Mutations at the interface of a nanobody with a YlxP-like protein

The nanobody covers a surface of the YlxP-like protein, from the Terrabacteria group, where a helix runs beside the edge of a β-sheet. Exposed backbone and hydrophobic side chains lie there among charged residues. All structures and outcomes described here come from computational prediction rather than measurement, and real binding may differ.

Target sequence: MIVAACMVTLRLPGIRSLKEKRSIVKSLLGRMRNRFNVSVTEVDAHDNHGRAVIGIACVSGSGDYVEGQIQAVLRWIEEERPDLEILAADIELL

Starting nanobody: EVQLVESGGGVVQPGGSLRLSCAASGFTSRYNQMYWYRQAAGIERELIASISYFGRTNYVDSVKGRFTISRDNSENTMYLQMNSLRAEDTGLYYCATDPSVSGDENLVWGQGTLVTVSS

Predicted starting complex, target first:
Amino acid sequence: MIVAACMVTLRLPGIRSLKEKRSIVKSLLGRMRNRFNVSVTEVDAHDNHGRAVIGIACVSGSGDYVEGQIQAVLRWIEEERPDLEILAADIELL
Amino acid sequence: EVQLVESGGGVVQPGGSLRLSCAASGFTSRYNQMYWYRQAAGIERELIASISYFGRTNYVDSVKGRFTISRDNSENTMYLQMNSLRAEDTGLYYCATDPSVSGDENLVWGQGTLVTVSS
């Protein structure tokens, strides 16, 4: 059993309220869950309307598969929300 | 430890071109956004271009259409193609990145490469 965990830091340019941030993040995570076989949630920076830290987890019998799924999620974020910026991401195999 | 080394600066005439390189090593995180900044004498560093791991680019208005940022992830190298150079483009050019995912800003900088545009 291979588990991949990824922390992704997003910058949210032009977002001016926590209400606006929460709406954007909720929508993004909901669509992500529907499209990919991953577990996702916001894991940090909850009080910062300019940033979101997202946790992503994926499980499989193949390390290449789980890493490929995480990479596909990151690429999809850029395609779906070109106004958001992936500052950094770190993938850890557990 | 992340290290960034810029190269490719030099002296060119107005209207000329230069290609800058930024060699990166020592990454502990992946998918980092990478940046070019520049600093003219007596002025604070300004962001001029950025590129994501997947190739999404952004530019400030003063360089749009003249500068092109790119990266080669297999070589951990970022580039800045500068065309139609002007005297006001003179300055130190820095590459930068944030190697952490902690949510805190933690930019790592290179030492810079000098670009001089003069006749």
């Amino acid at each position: 059993m291979i588990v991949a965990a990824c922390m992704v830091t997003l910058r949210l340019p032009g977002i001016r309220s926590l209400k606006e941030k929460r709406s954007i993040v909720k929508s993004l995570l909901g669509r992500m869950r529907n499209r990919f076989n991953v577990s996702v949630t916001e894991v940090d920076a909850h009080d910062n309307h300019g940033r979101a830290v997202i946790g992503i987890a994926c499980v499989s019998g193949s390390g290449d598969y789980v890493e490929g799924q995480i990479q596909a999620v990151l690429r999809w974020i850029e395609e779906e929300r070109p106004d958001l910026e992936i500052l950094a991401a770190d993938i850890e195999l557990l | 430890e992340v290290q960034l080394v810029e190269s490719g600066g030099g002296v060119v005439q107005p209207g000329g071109s230069l290609r800058l390189s930024c060699a990166a090593s020592g990454f502990t995180s992946r998918y980092n956004q990478m940046y070019w900044y520049r600093q003219a004498a007596g002025i604070e560093r300004e962001l001029i271009a950025s590129i994501s791991y997947f190739g999404r680019t952004n530019y400030v208005d003063s360089v749009k259409g003249r500068f092109t940022i790119s990266r080669d992830n297999s070589e951990n190298t970022m580039y800045l193609q500068m065309n139609s150079l002007r005297a006001e483009d003179t300055g130190l050019y820095y590459c930068a990145t944030d190697p952490s995912v902690s949510g805190d800003e933690n930019l790592v900088w290179g030492q810079g490469t000098l670009v001089t545009v003069s006749s």

Residues are numbered sequentially along each chain, not by an antibody scheme. CDR1 forms backbone hydrogen bonds with target L87 and A89, CDR2 lies against the helix around target E78, and CDR3 reaches across the sheet to target R51. Each candidate carries one mutation and is compared with the parent, the best design so far.

E105D, in CDR3, is predicted to be harmless. The glutamate only grazes target R51, whereas the shorter aspartate forms a salt bridge with it. Elsewhere, binder F54 loses contact with target Q71. The exchange brings no net gain, and the parent stays.

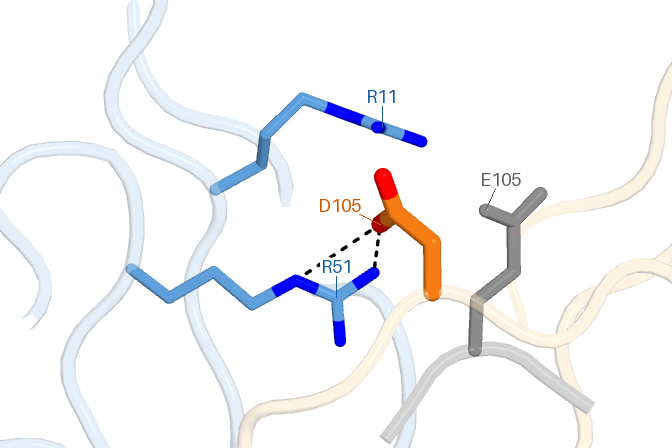
Binder mutation E105D near target R11 and R51, with the old side chain gray, the new one orange and target residues blue. These views use one predicted model apiece and draw its polar contacts as dashes; some don't hold up in repeat predictions, and the text doesn't count them.

R56W, in CDR2, is predicted to destabilize the complex severely. The arginine hydrogen-bonds to the backbone of target E78 and rests against target P82. Tryptophan cannot be placed reliably, so it is only an inference that its rigid ring fits poorly where a flexible, polar chain lay.

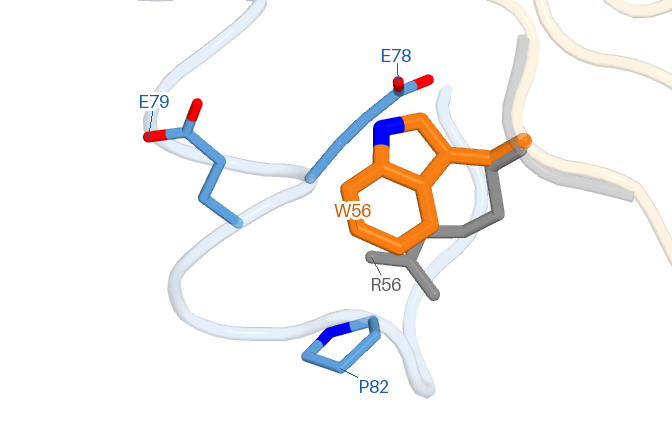
Binder mutation R56W with target E78, E79 and P82.

With F54R, also in CDR2, the modelled interaction gets much weaker. The phenylalanine lies on the target helix against Q71, L74, R75 and E78, while the arginine's position is uncertain. A charged group probably substitutes badly for a ring that covers leucine and the aliphatic stems of polar residues.

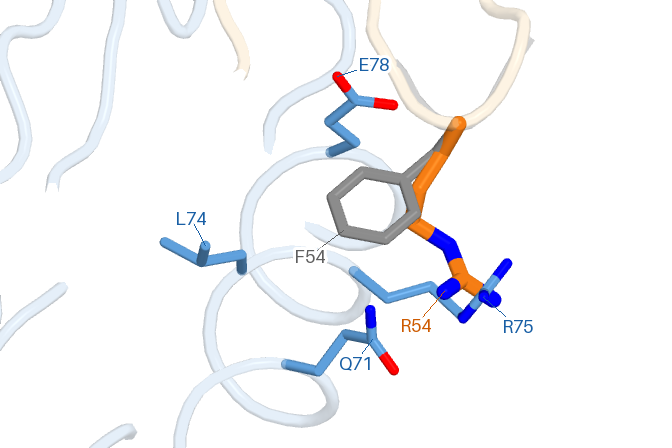
Binder mutation F54R, laid onto the parent's pose, with target Q71, L74, R75 and E78.

Q33M, in CDR1, is predicted to be tolerated, without benefit. Methionine keeps the packing and backbone hydrogen bond with target L87 but gives up the glutamine's hydrogen bond and packing with target E85. Binder F54 also loses target Q71. The bond to E85 thus appears dispensable.

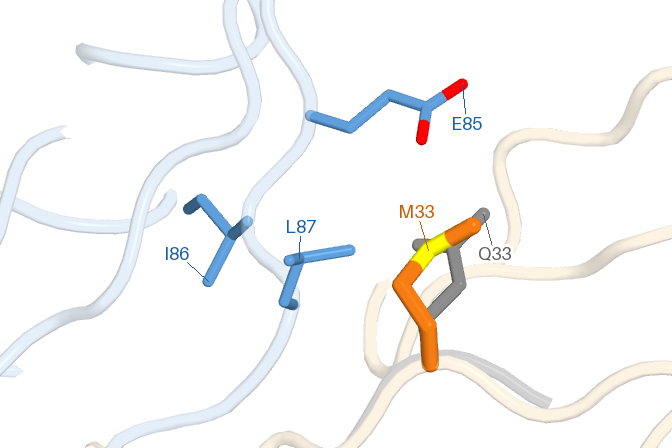
Binder mutation Q33M beside target E85, I86 and L87.

F54L is predicted to be very damaging. Leucine preserves hydrophobic character, yet no dependable arrangement replaces the ring's contacts with the target helix. Hydrophobicity alone seems insufficient here, and the breadth and flatness of phenylalanine may matter too.

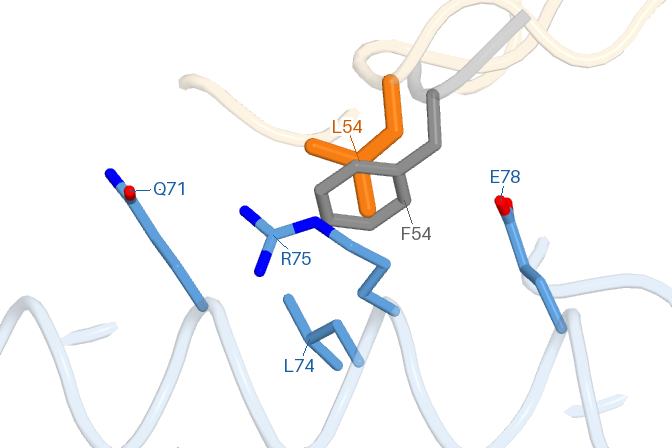
Binder mutation F54L with target Q71, L74, R75 and E78.

R56Y makes the modelled interaction weaker. Tyrosine still touches target P82 but lacks the hydrogen bond to the backbone of target E78. In CDR1, the bond to the backbone of target A89 passes from binder R30 to S29. Together with the tryptophan result, this suggests that aromatic packing cannot replace arginine's polar reach.

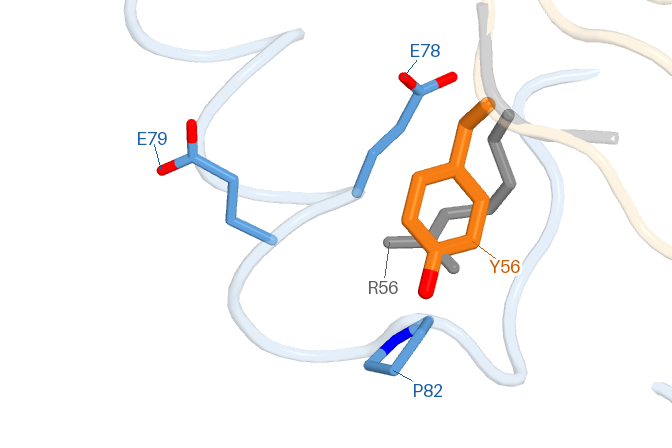
Binder mutation R56Y near target E78, E79 and P82.

G103E, in CDR3, leaves predicted stability about the same. The glycine's backbone hydrogen bond to target R51 disappears, and the glutamate sits near the like charge of target D44. Binder F54 loses target Q71, but binder R56 gains a hydrogen bond to the backbone of target L84, which may offset these costs.

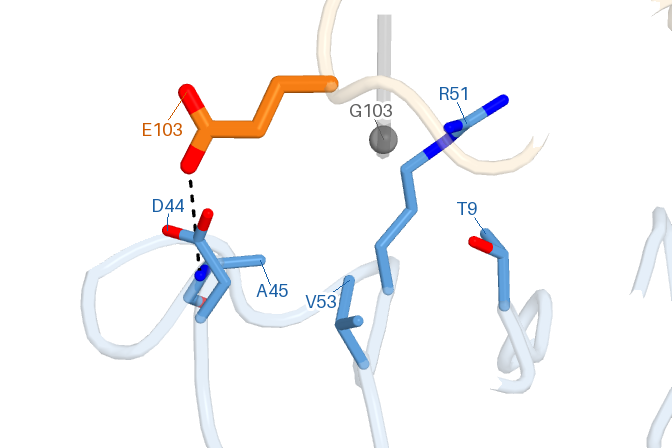
Binder mutation G103E among target T9, D44, A45, R51 and V53.

Y31I, in CDR1, is predicted to be harmless. Tyrosine hydrogen-bonds to target Q71 and nestles against Q71, L74, A89 and I91. Isoleucine contacts only A89, taking over the backbone bond from binder R30. That arginine switches its salt bridge from target E67 to D90, and binder F54 loses target Q71. The contacts do not readily explain why so much lost packing is tolerated.

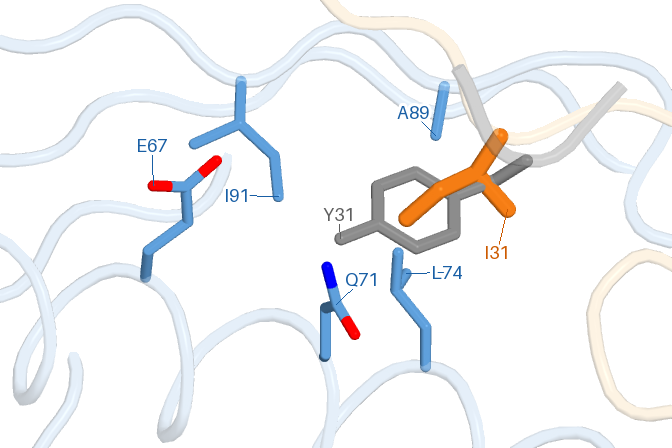
Binder mutation Y31I with target E67, Q71, L74, A89 and I91.

S50H, in CDR2, is predicted to be harmful. The serine makes only marginal contact with target E85, and the histidine has no well-defined placement. Crowding by the larger side chain is plausible, though the contacts do not establish it.

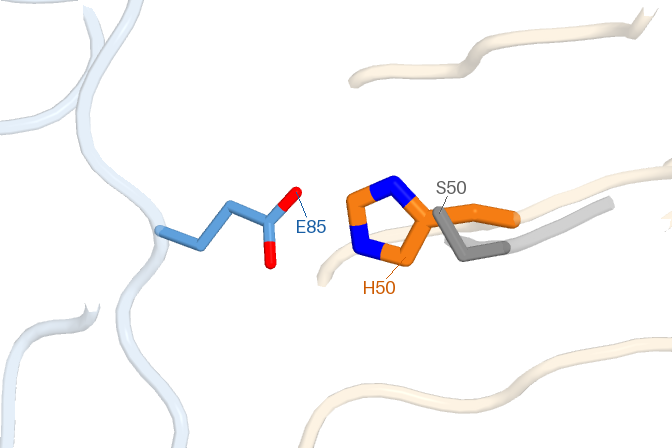
Binder mutation S50H beside target E85.

F54H is predicted to destabilize the complex greatly. Histidine retains a flat ring, but a smaller and more polar one, and it finds no reliable seat on the target helix. Taken with arginine and leucine, it suggests that this patch needs a side chain that is both aromatic and nonpolar.

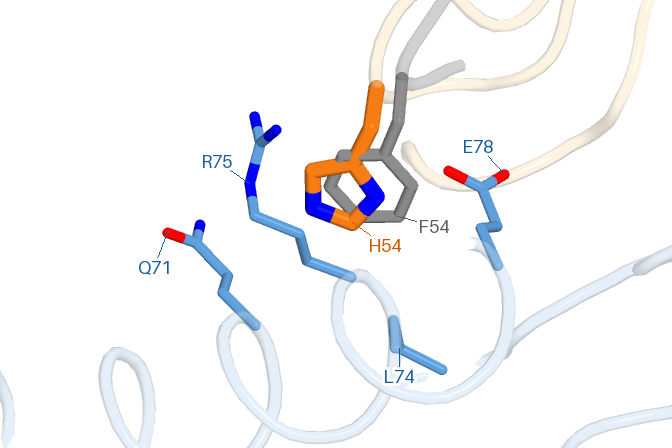
Binder mutation F54H with target Q71, L74, R75 and E78.

After D104S, in CDR3, the modelled interaction is essentially unchanged. Aspartate and serine both merely brush target R51, so the negative charge seems to add little. Binder F54 again loses target Q71 without evident cost, and the starting design remains the parent.

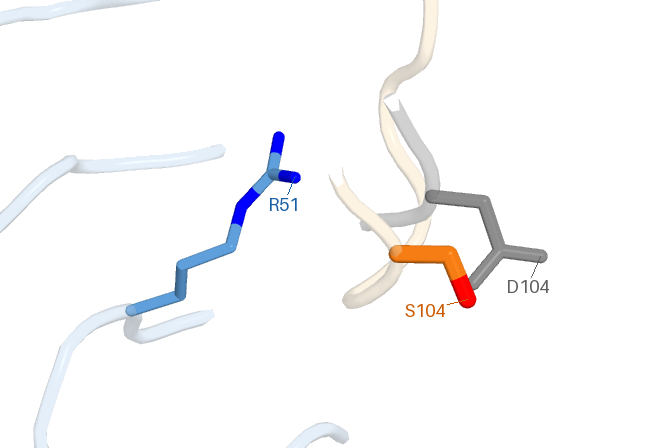
Binder mutation D104S near target R51.

G103Y is predicted to be tolerated but no better than the parent. Tyrosine trades the glycine's backbone hydrogen bond to target R51 for packing against target D44 and A45. There is apparently room for a large side chain here, although bulk alone brings no advantage.

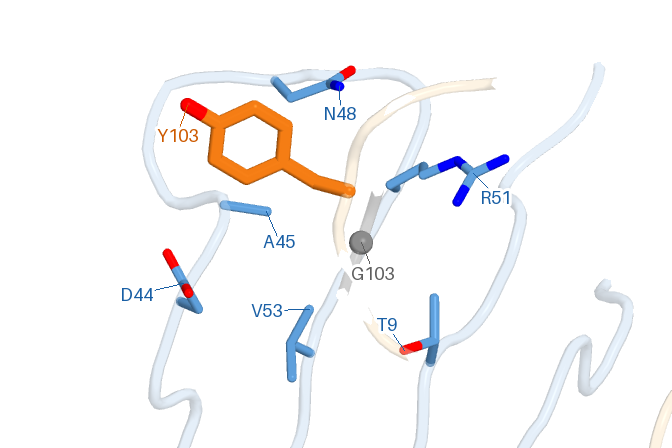
Binder mutation G103Y among target T9, D44, A45, N48, R51 and V53.

G103P is predicted to stabilize the complex, and this candidate becomes the parent. Proline also forgoes the bond to target R51, but settles against the nonpolar target residues A45 and V53. Binder R56 gains packing with target E78 and a hydrogen bond to the backbone of target L84, while binder D98 now meets target L87. Unlike glutamate or tyrosine, proline may combine a compact hydrophobic fit with useful stiffening of the loop.

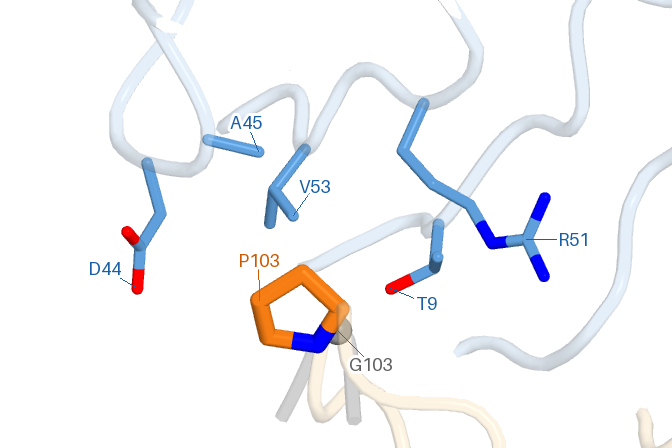
Binder mutation G103P with target T9, D44, A45, R51 and V53.

V101Y, in CDR3, is predicted to be highly damaging. Valine sits on the sheet against target M7, A88, A89 and D90, with its backbone bonded to target T9. Tyrosine keeps only M7 and reaches instead to target V53 and D44, hydrogen-bonding to the latter. Binder P103 loses its packing with target A45 and V53, and binder Q33 its bond to target E85. The ring seems too large for the valine's site and probably displaces the proline.

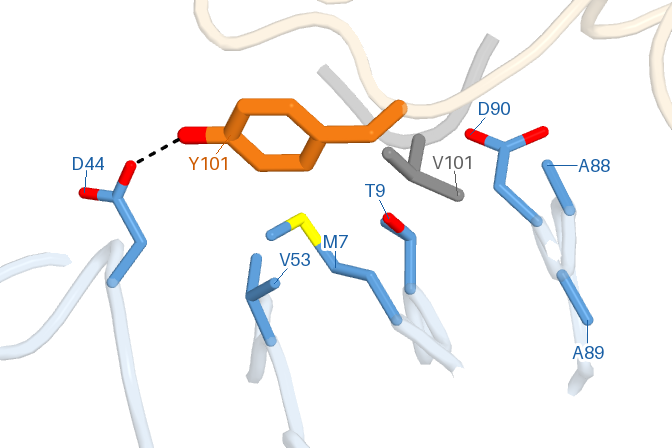
Binder mutation V101Y with target M7, T9, D44, V53, A88, A89 and D90.

With Q33R, the modelled interaction gets stronger, and the mutation joins G103P in the parent. Arginine keeps the packing and backbone bond with target L87, lies along target E85 instead of hydrogen-bonding to it, and bonds to the backbone of target I86. Binder R56 loses its bond to target L84. Since methionine is neutral here in an earlier parent, the gain may come from a longer, positively charged side chain beside an acidic residue.

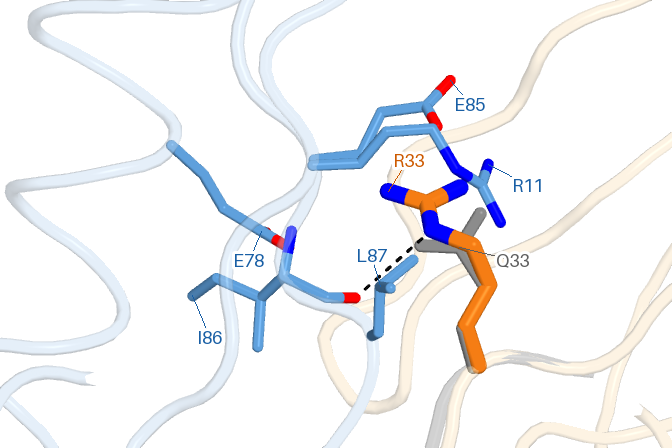
Binder mutation Q33R near target R11, E78, E85, I86 and L87.

V101L is predicted to be strongly harmful. Leucine touches the same target residues as valine, M7, A88, A89 and D90, and retains the backbone bond to target T9, so the contacts do not account for the loss. With tyrosine also disfavored, the site may require valine's small, β-branched shape.

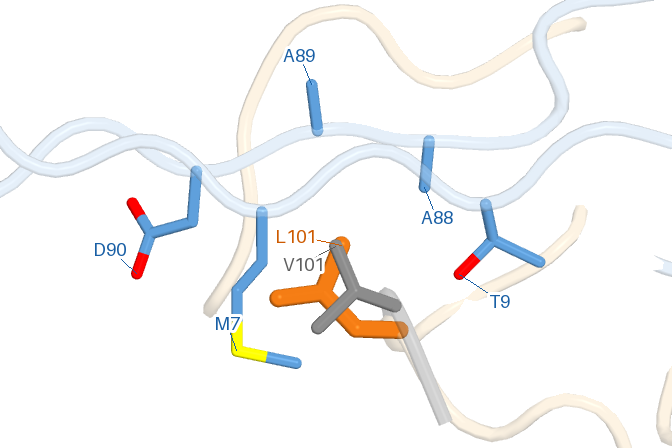
Binder mutation V101L with target M7, T9, A88, A89 and D90.

D98Y, in CDR3, is predicted to be advantageous and is kept. Aspartate only rests against target L87, whereas tyrosine packs against both L87 and R11 of the target and hydrogen-bonds to R11. Binder S29 gains a bond to target D90, binder V101 gains contact with target V8, and the backbone bond to target T9 moves from binder V101 to S102. Binder R33 loses its bond to target I86 and its packing with L87. A ring with a polar tip plausibly suits this pairing of leucine and arginine.

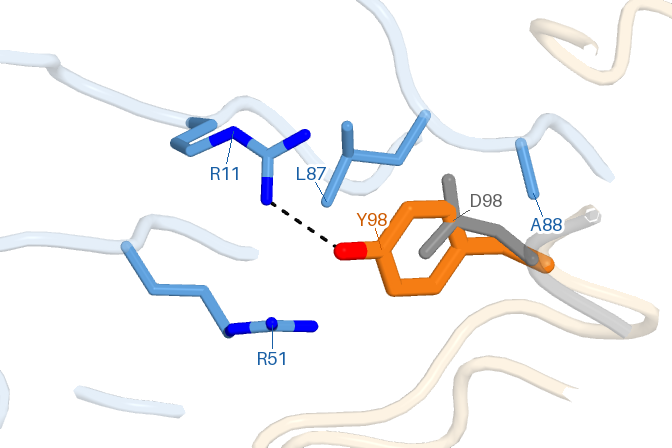
Binder mutation D98Y with target R11, R51, L87 and A88.

The best design combines G103P, Q33R and D98Y, and its complex is predicted to be far more stable than the starting one, with a confidently modelled interface.

Final nanobody: EVQLVESGGGVVQPGGSLRLSCAASGFTSRYNRMYWYRQAAGIERELIASISYFGRTNYVDSVKGRFTISRDNSENTMYLQMNSLRAEDTGLYYCATYPSVSPDENLVWGQGTLVTVSS

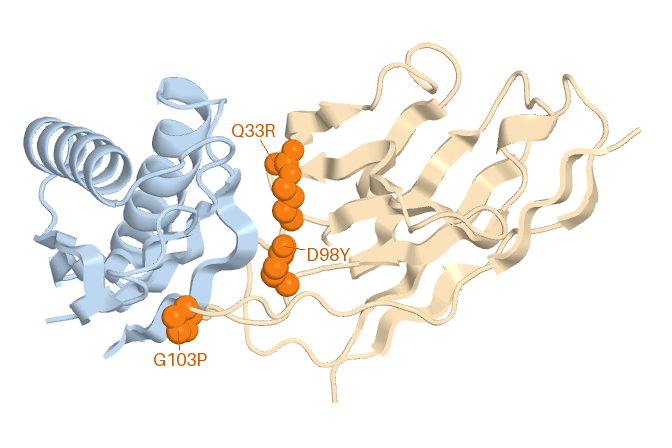
The whole final complex, with the target pale blue, the binder pale orange and the side chains changed by Q33R, D98Y and G103P as orange spheres.

The predictions favor a binder that hydrogen-bonds to the backbone of target L87 and A89 and places closely fitting nonpolar groups on either side. On the helix, they favor phenylalanine at binder position 54, supported by arginine at 56 near target P82. On the sheet, they favor valine at binder position 101, proline at 103 beside target A45, tyrosine at 98 against target R11 and L87, and arginine at 33 along target E85. Binder positions 31, 104 and 105 accept the substitutions tried. The changes to avoid, by these predictions, are polar or nonaromatic replacements at binder position 54, aromatic rings at 56, histidine at 50 and larger side chains at 101, even one as similar as leucine.